# Designing a nanobody against a Kriegella HMA domain

The site on this HMA domain-containing protein from Kriegella mixes exposed aromatic rings with charged side chains, mostly on helices. A binder has to cover the greasy rings without cutting the nearby charges off from water or a polar partner.

Target sequence: MVEVYRTNIRDERQADFLVKRLQEKYPTYKINFDLEDCDNILRVEGKELSAQTEHICGILEDFGFKAIILEDIPNEVSNGIE

Starting nanobody: QVQLQESGGGLVQAGGSLRLSCAASGTISDIYGIGWYRQAPGKQREWVAGIYEGDFLNYADFVKGRFTISRDNAKNTVFLQMNSLKPEDTAVYYCNRISSSTGGRLGPWGKGTQVTVSS

Predicted structure:
């Protein structure tokens, strides 16, 4: 299961710091940022991920960053291809 | 177990300055960062600024340019220098830590320190 978040992370150093913090809480999750994307994407893969969405956002917010989950299935697929 | 103590608040006229202190006691070897937060009456607590592992500094947009966060590791103290204060900055200010001992999240809130800016 994969969830994708839009963030306000701007550079690799911030991303590396946050990956380490998230990986300590979720050692079995695959976690990475895509900073080449204009939305500064955080990608998280793991089990029961939907139960962790608020906690993952909260971790970033505690450090002063923002994360907004991107839904990519029902409505955006039905509205067309981008 | 780490305890944080806020101090340095007070009453100041608009345009004035205050320096807040966040003193840490106890074991701090696993702290990822210390942030400043504020809460005005009837409002939600909001993040103001933080200093994080690797000397990352981050500021909320509403305070950028007016506040400076710094750390004295020998005293286990983080400071928030607040310049060009506005009445909108009136709030109780809190510091809080994020560490592995708090599950990678904020720890318990202290009593805070009151900042009052008169026009």
């Amino acid at each position: 299961m994969v969830e994708v978040y839009r963030t306000n992370i701007r550079d690799e150093r911030q991303a590396d710091f946050l990956v380490k913090r998230l990986q300590e809480k979720y050692p079995t999750y695959k976690i990475n940022f895509d900073l080449e994307d204009c939305d500064n994407i955080l990608r998280v893969e793991g089990k029961e991920l939907s139960a962790q969405t608020e906690h993952i956002c909260g971790i970033l917010e505690d450090f002063g960053f923002k994360a907004i989950i991107l839904e990519d299935i029902p409505n955006e697929v039905s509205n067309g291809i981008e | 177990q780490v305890q944080l103590q806020e101090s340095g608040g007070g009453l100041v006229q608009a345009g004035g300055s205050l320096r807040l202190s966040c003193a840490a006691s106890g074991t701090i070897s696993d702290i990822y960062g210390i942030g400043w937060y504020r809460q005005a009456p009837g409002k939600q607590r909001e993040w103001v600024a933080g200093i994080y592992e690797g000397d990352f500094l981050n500021y909320a947009d509403f305070v950028k340019g007016r506040f400076t966060i710094s750390r004295d590791n020998a005293k286990n103290t983080v400071f928030l220098q607040m310049n060009s204060l506005k009445p909108e900055d009136t709030a109780v200010y809190y510091c809080n830590r994020i560490s592995s001992s708090t599950g990678g999240r904020l720890g318990p809130w202290g009593k805070g320190t009151q900042v009052t800016v008169s026009s």

All structures and binding effects described here come from computation rather than experiment. Numbering is sequential along each chain, not by an antibody scheme.

In the starting model, the binder's Tyr32 (CDR1) and Tyr52 (CDR2) lie against target Phe17 and Phe63, while CDR3 gathers around target Asp62. Each trial mutates the parent, meaning the best binder so far.

## Around the target's Phe63

Trial 1 combines Y32N and Y52S and scores far below the parent. Besides covering the target's rings, binder Tyr32 hydrogen-bonds to target Glu24, and binder Tyr52 to the backbone of target Phe63. The variant cannot be placed reliably. Lost aromatic surface is a plausible cause, though neither mutation can be singled out.

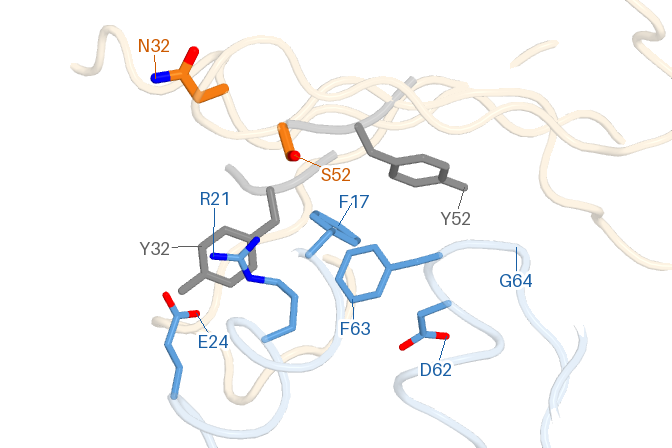
Y32N and Y52S near target Phe17, Arg21, Glu24 and Phe63, with old side chains gray, new ones orange and target residues blue. Only one of the repeated predictions is pictured each time, with dashes for its possible hydrogen bonds; the text follows the consensus of the predictions, so the two can differ.

Trial 2, I98L with L106F, is expected to reduce affinity. In the parent, both residues rest on target Asp62, and Ile98 also reaches target Phe63. The replacements stay hydrophobic but change shape, which may spoil the fit; no dependable pose is available to check this.

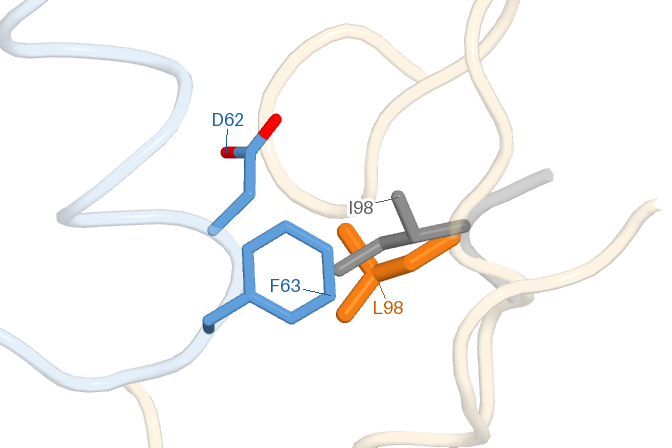
I98L beside target Asp62 and Phe63, with the variant laid onto the parent's pose.

In trial 3, Y52Q alone scores below the parent. A flexible polar amide replaces the ring lying on target Phe17 and Phe63. The new binding geometry is uncertain, but glutamine is probably a poorer cover for this nonpolar patch.

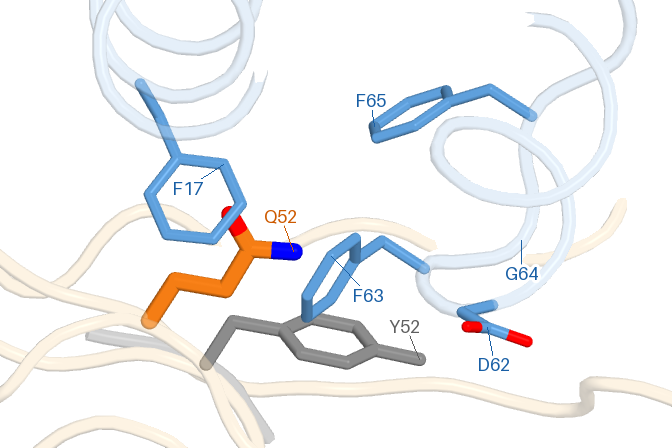
Y52Q near target Phe17, Phe63 and Phe65.

Trial 4 introduces G33D and scores far above the parent. Binder Gly33 has no stable contact, whereas aspartate forms a salt bridge with target Arg21 and touches target Phe63. Pairing that positive charge likely drives the gain. The neighbours adjust too: binder Glu53 gains a salt bridge to target Lys20 but leaves Phe17, binder Ser100 hydrogen-bonds to the target's Arg21 backbone, and binder Tyr32 releases target Arg21 and Glu24. G33D is carried forward.

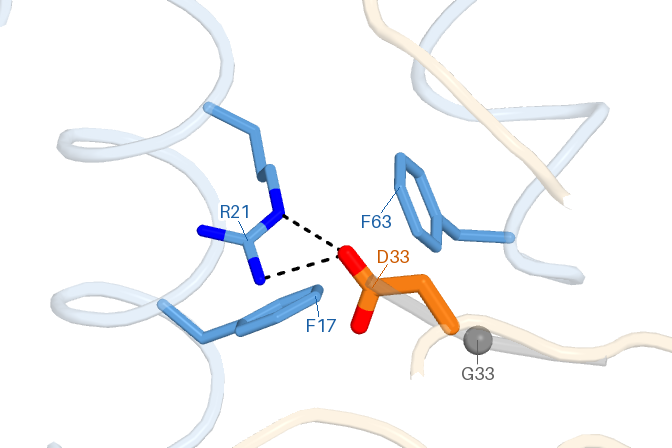
G33D among target Phe17, Arg21 and Phe63.

## The CDR3 rim and the central patch

Trial 5, R105H, scores about level with the parent and is not kept. In this parent, binder Arg105 only grazes target Asp62, and histidine does the same, so little seems to depend on this side chain.

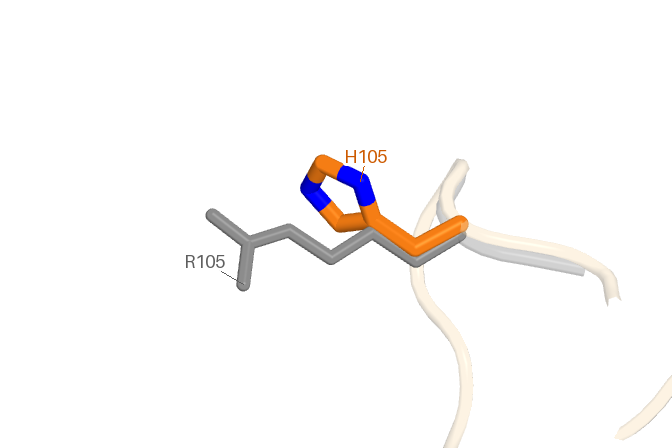
R105H, with no target residue near enough to draw.

Trial 6 pairs D33N with G103P and is expected to reduce affinity greatly. The binder's neutral Asn33 lacks the salt bridge to target Arg21, its Pro103 meets target Glu24, and the pose shifts. Either the missing charge or a stiffer CDR3 could be responsible.

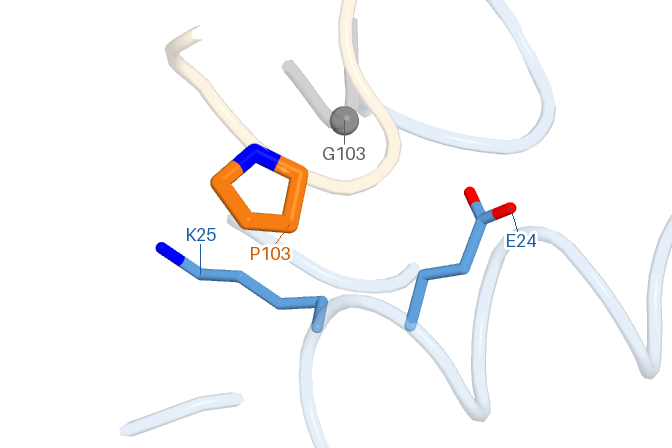
G103P near target Glu24 and Lys25, with the parent laid onto the new pose.

With Y52F and S101T, trial 7 scores far below the parent. Binder Phe52 still covers target Phe17 and Phe63 but has no hydroxyl to bond with the Phe63 backbone. Binder Thr101, like the serine before it, hardly reaches the target, yet its neighbour Ser100 loses the hydrogen bond to target Arg21. This trial cannot divide the cost between the mutations.

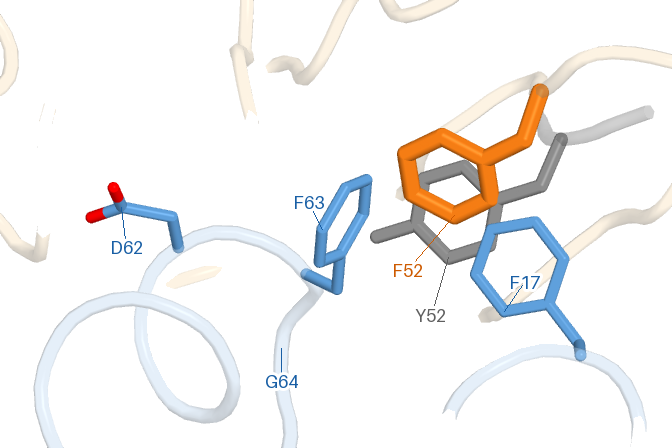
Y52F beside target Phe17, Asp62, Phe63 and Gly64.

Trial 8, S101P plus L106S, also scores far below the parent. Proline constrains the binder's backbone where Ser101 skims target Lys25 and His55, and serine removes the hydrophobic side chain resting on target Asp62. Either might unsettle CDR3, but the variant has no trustworthy pose.

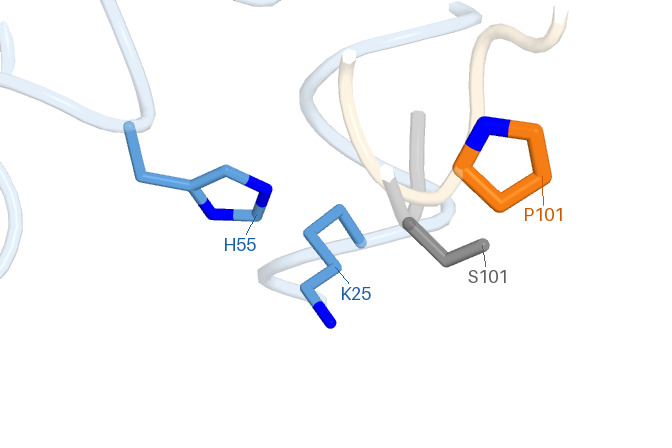
S101P near target Lys25 and His55.

Y52L, in trial 9, is expected to reduce affinity. Leucine still touches target Phe17 and Phe63, without tyrosine's backbone hydrogen bond. Its branched shape may match these rings less well than a flat aromatic face does.

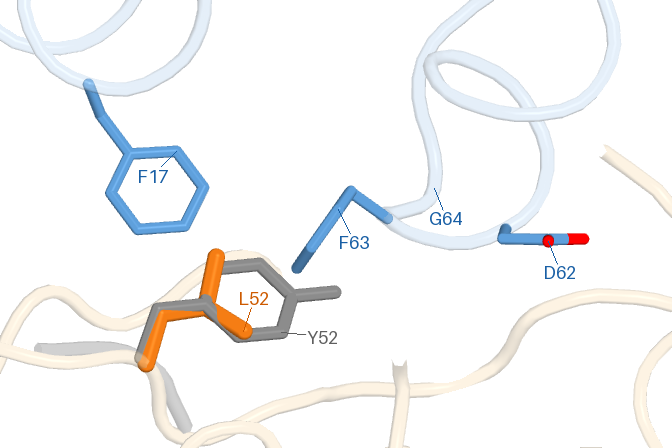
Y52L beside target Phe17, Asp62, Phe63 and Gly64.

## CDR2 and its neighbours

Trial 10 brings F56I and N58H, and scores above the parent. Binder Phe56 contacts target Gln14, Phe17 and Phe65, while isoleucine sits on Arg13 and Phe17. Binder His58 keeps asparagine's contact with target Phe65 and adds packing and a backbone hydrogen bond at target Gly64. That closer hold on the target's loop may help, although the mutations are not tested separately. Both are carried forward.

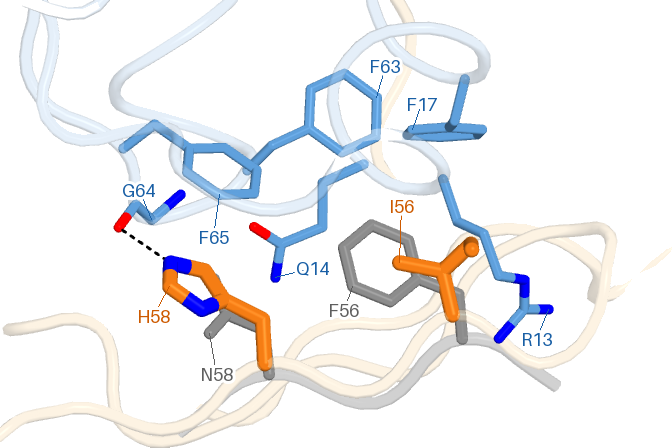
F56I and N58H near target Arg13, Gln14, Phe17, Gly64 and Phe65.

In trial 11, D33K with I98V is expected to reduce affinity sharply. Lysine puts a positive charge beside target Arg21, replacing a salt bridge with likely repulsion, and binder Glu53 loses target Lys20. Valine preserves isoleucine's contacts with target Asp62 and Phe63, so the charge reversal is the likelier, though unproven, cause.

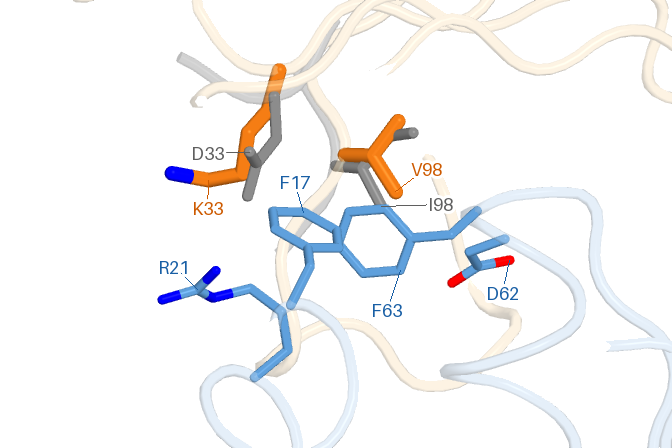
D33K and I98V among target Phe17, Arg21, Asp62 and Phe63.

Trial 12, I56Q, scores below the parent. Glutamine touches target Arg13 and Phe17 as isoleucine does, but binder His58 loses its hold on target Gly64. A hydrophobic residue may suit this surface better and help position the rest of CDR2.

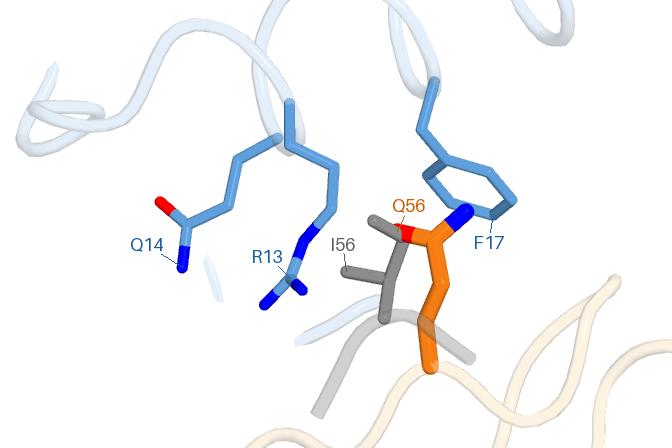
I56Q beside target Arg13, Gln14 and Phe17.

Trial 13 tests Y52F alone and is expected to enhance affinity. The ring stays on target Phe17 and Phe63 while giving up the hydrogen bond. Binder Ile56 now reaches target Gln14, which also hydrogen-bonds to the backbone of binder Leu57. The ring thus appears to matter more than the hydroxyl, and trial 7 may reflect S101T or its different parent. Y52F is kept.

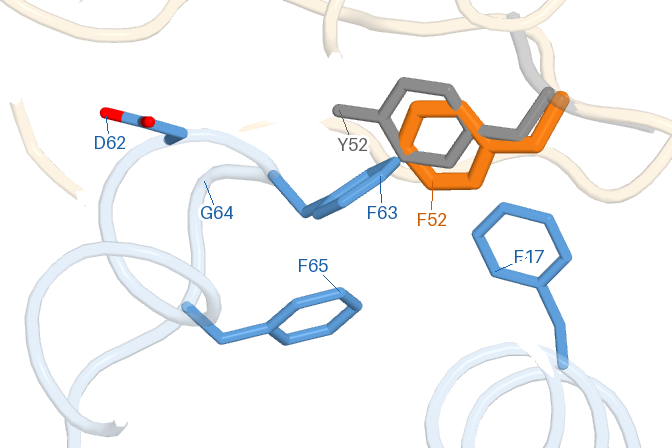
Y52F near target Phe17, Phe63, Gly64 and Phe65.

## Along the target's Gln14 to Arg21 helix

E53K, in trial 14, scores far below the parent. Binder Glu53 forms salt bridges with target Lys20 and Arg21, whereas lysine finds no lasting contact. This positive patch presumably attracts the acid and repels its replacement.

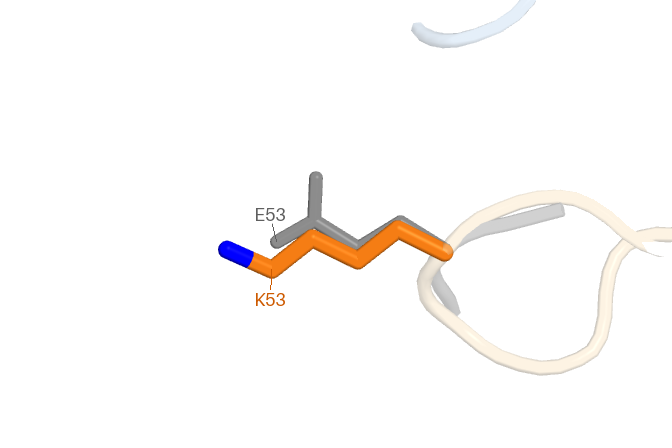
E53K, with the parent laid onto the new pose and no target residue near enough to draw.

Trial 15 makes F52W and is expected to reduce affinity greatly. Tryptophan still contacts target Phe17 and Phe63, but the backbone hydrogen bond between binder Gly104 and target Gly58 disappears. The larger ring may keep the nanobody from seating closely.

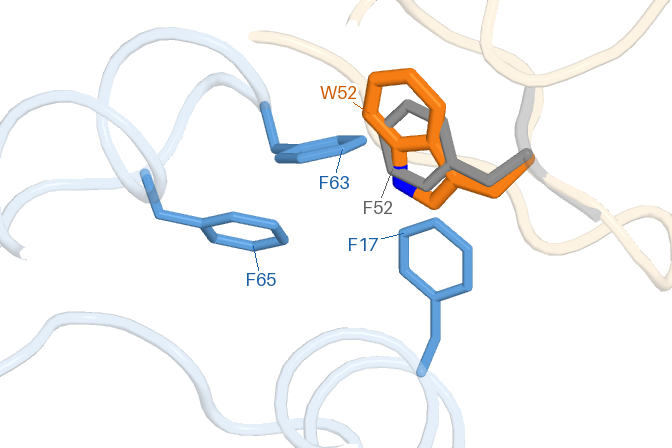
F52W beside target Phe17, Phe63 and Phe65.

Trial 16 joins D33N and L106Q and scores far below the parent. Binder Asn33 stays on target Phe17 without bridging to Arg21, and binder Gln106 loses leucine's contact with target Asp62. Links to target Lys20, Gly58 and Ile59 also go. Asparagine is nearly aspartate's shape, so this fits a need for charge, but a second mutation again clouds the comparison.

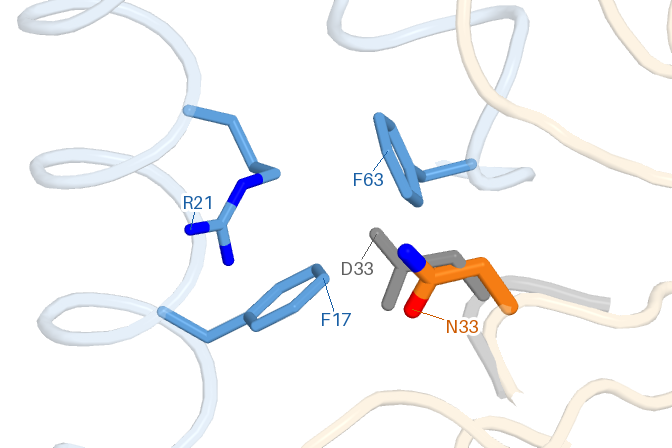
D33N among target Phe17, Arg21 and Phe63.

In trial 17, D33P alone scores far below the parent. Proline touches target Phe17 and Phe63 but cannot pair with Arg21. The pose shifts, and binder Glu53 loses its salt bridges too. Nonpolar contact seems a poor substitute for the charge, though proline's rigid backbone may add to the cost.

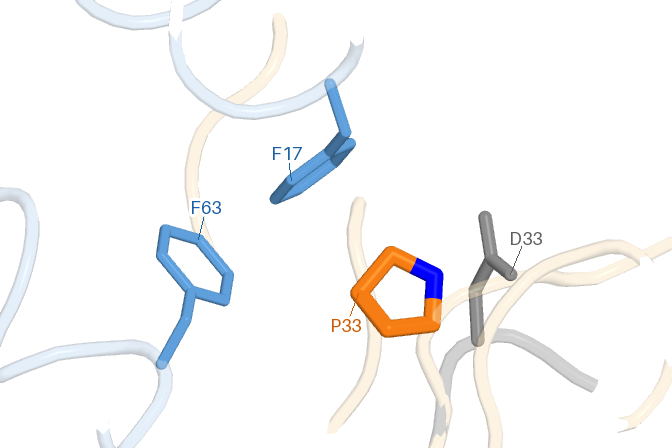
D33P near target Phe17 and Phe63, with the parent laid onto the new pose.

Trial 18, L57M, is expected to leave affinity about unchanged, and the parent stays. Both residues hydrogen-bond to target Gln14 through their backbone, which probably explains why the side chain swap matters little.

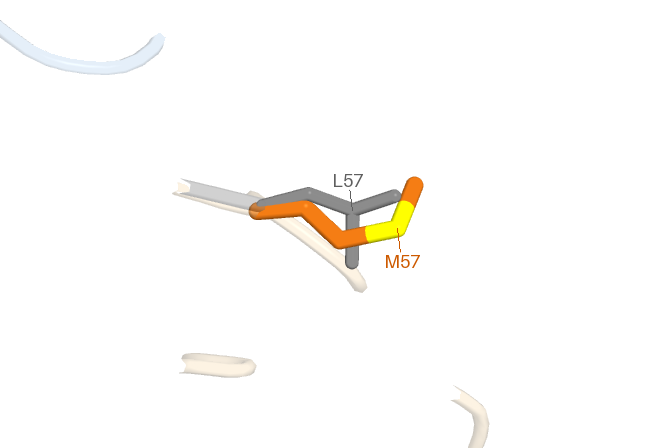
L57M, with no target residue near enough to draw.

## The whole interface

The best design comes from trial 13. It carries G33D, Y52F, F56I and N58H, scores far above the starting nanobody, and has a confidently predicted interface.

Final sequence: QVQLQESGGGLVQAGGSLRLSCAASGTISDIYDIGWYRQAPGKQREWVAGIFEGDILHYADFVKGRFTISRDNAKNTVFLQMNSLKPEDTAVYYCNRISSSTGGRLGPWGKGTQVTVSS

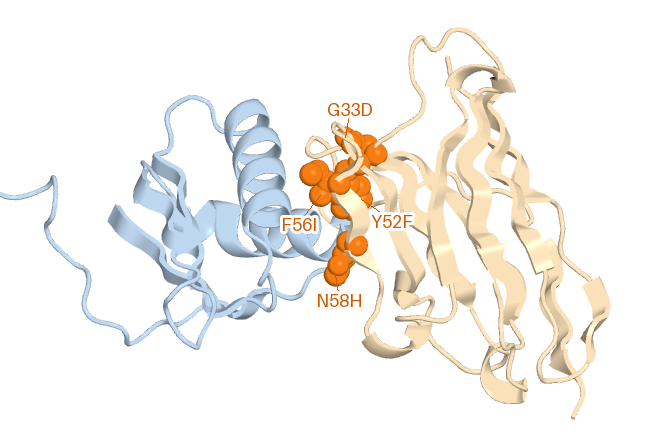
The final complex, with the target pale blue, the binder pale orange and side chains that differ from the start as orange spheres.

The predictions favor acidic side chains at binder positions 33 and 53, both facing target Arg21 and the latter also Lys20. Against target Phe17 and Phe63, they favor phenylalanine at binder position 52. Beside it, they prefer a hydrophobic Ile56 together with His58, which reaches the target's Gly64 backbone. The binder's Ile98 and Leu106 cover target Asp62 and seem worth retaining, although neither is mutated alone.

The changes to avoid, by these predictions, are positive charge opposite the target's basic patch, loss of either acid, a nonaromatic or oversized residue at binder position 52, and polar glutamine at 56. Prolines in CDR3 also deserve caution, though that evidence comes only from paired mutations.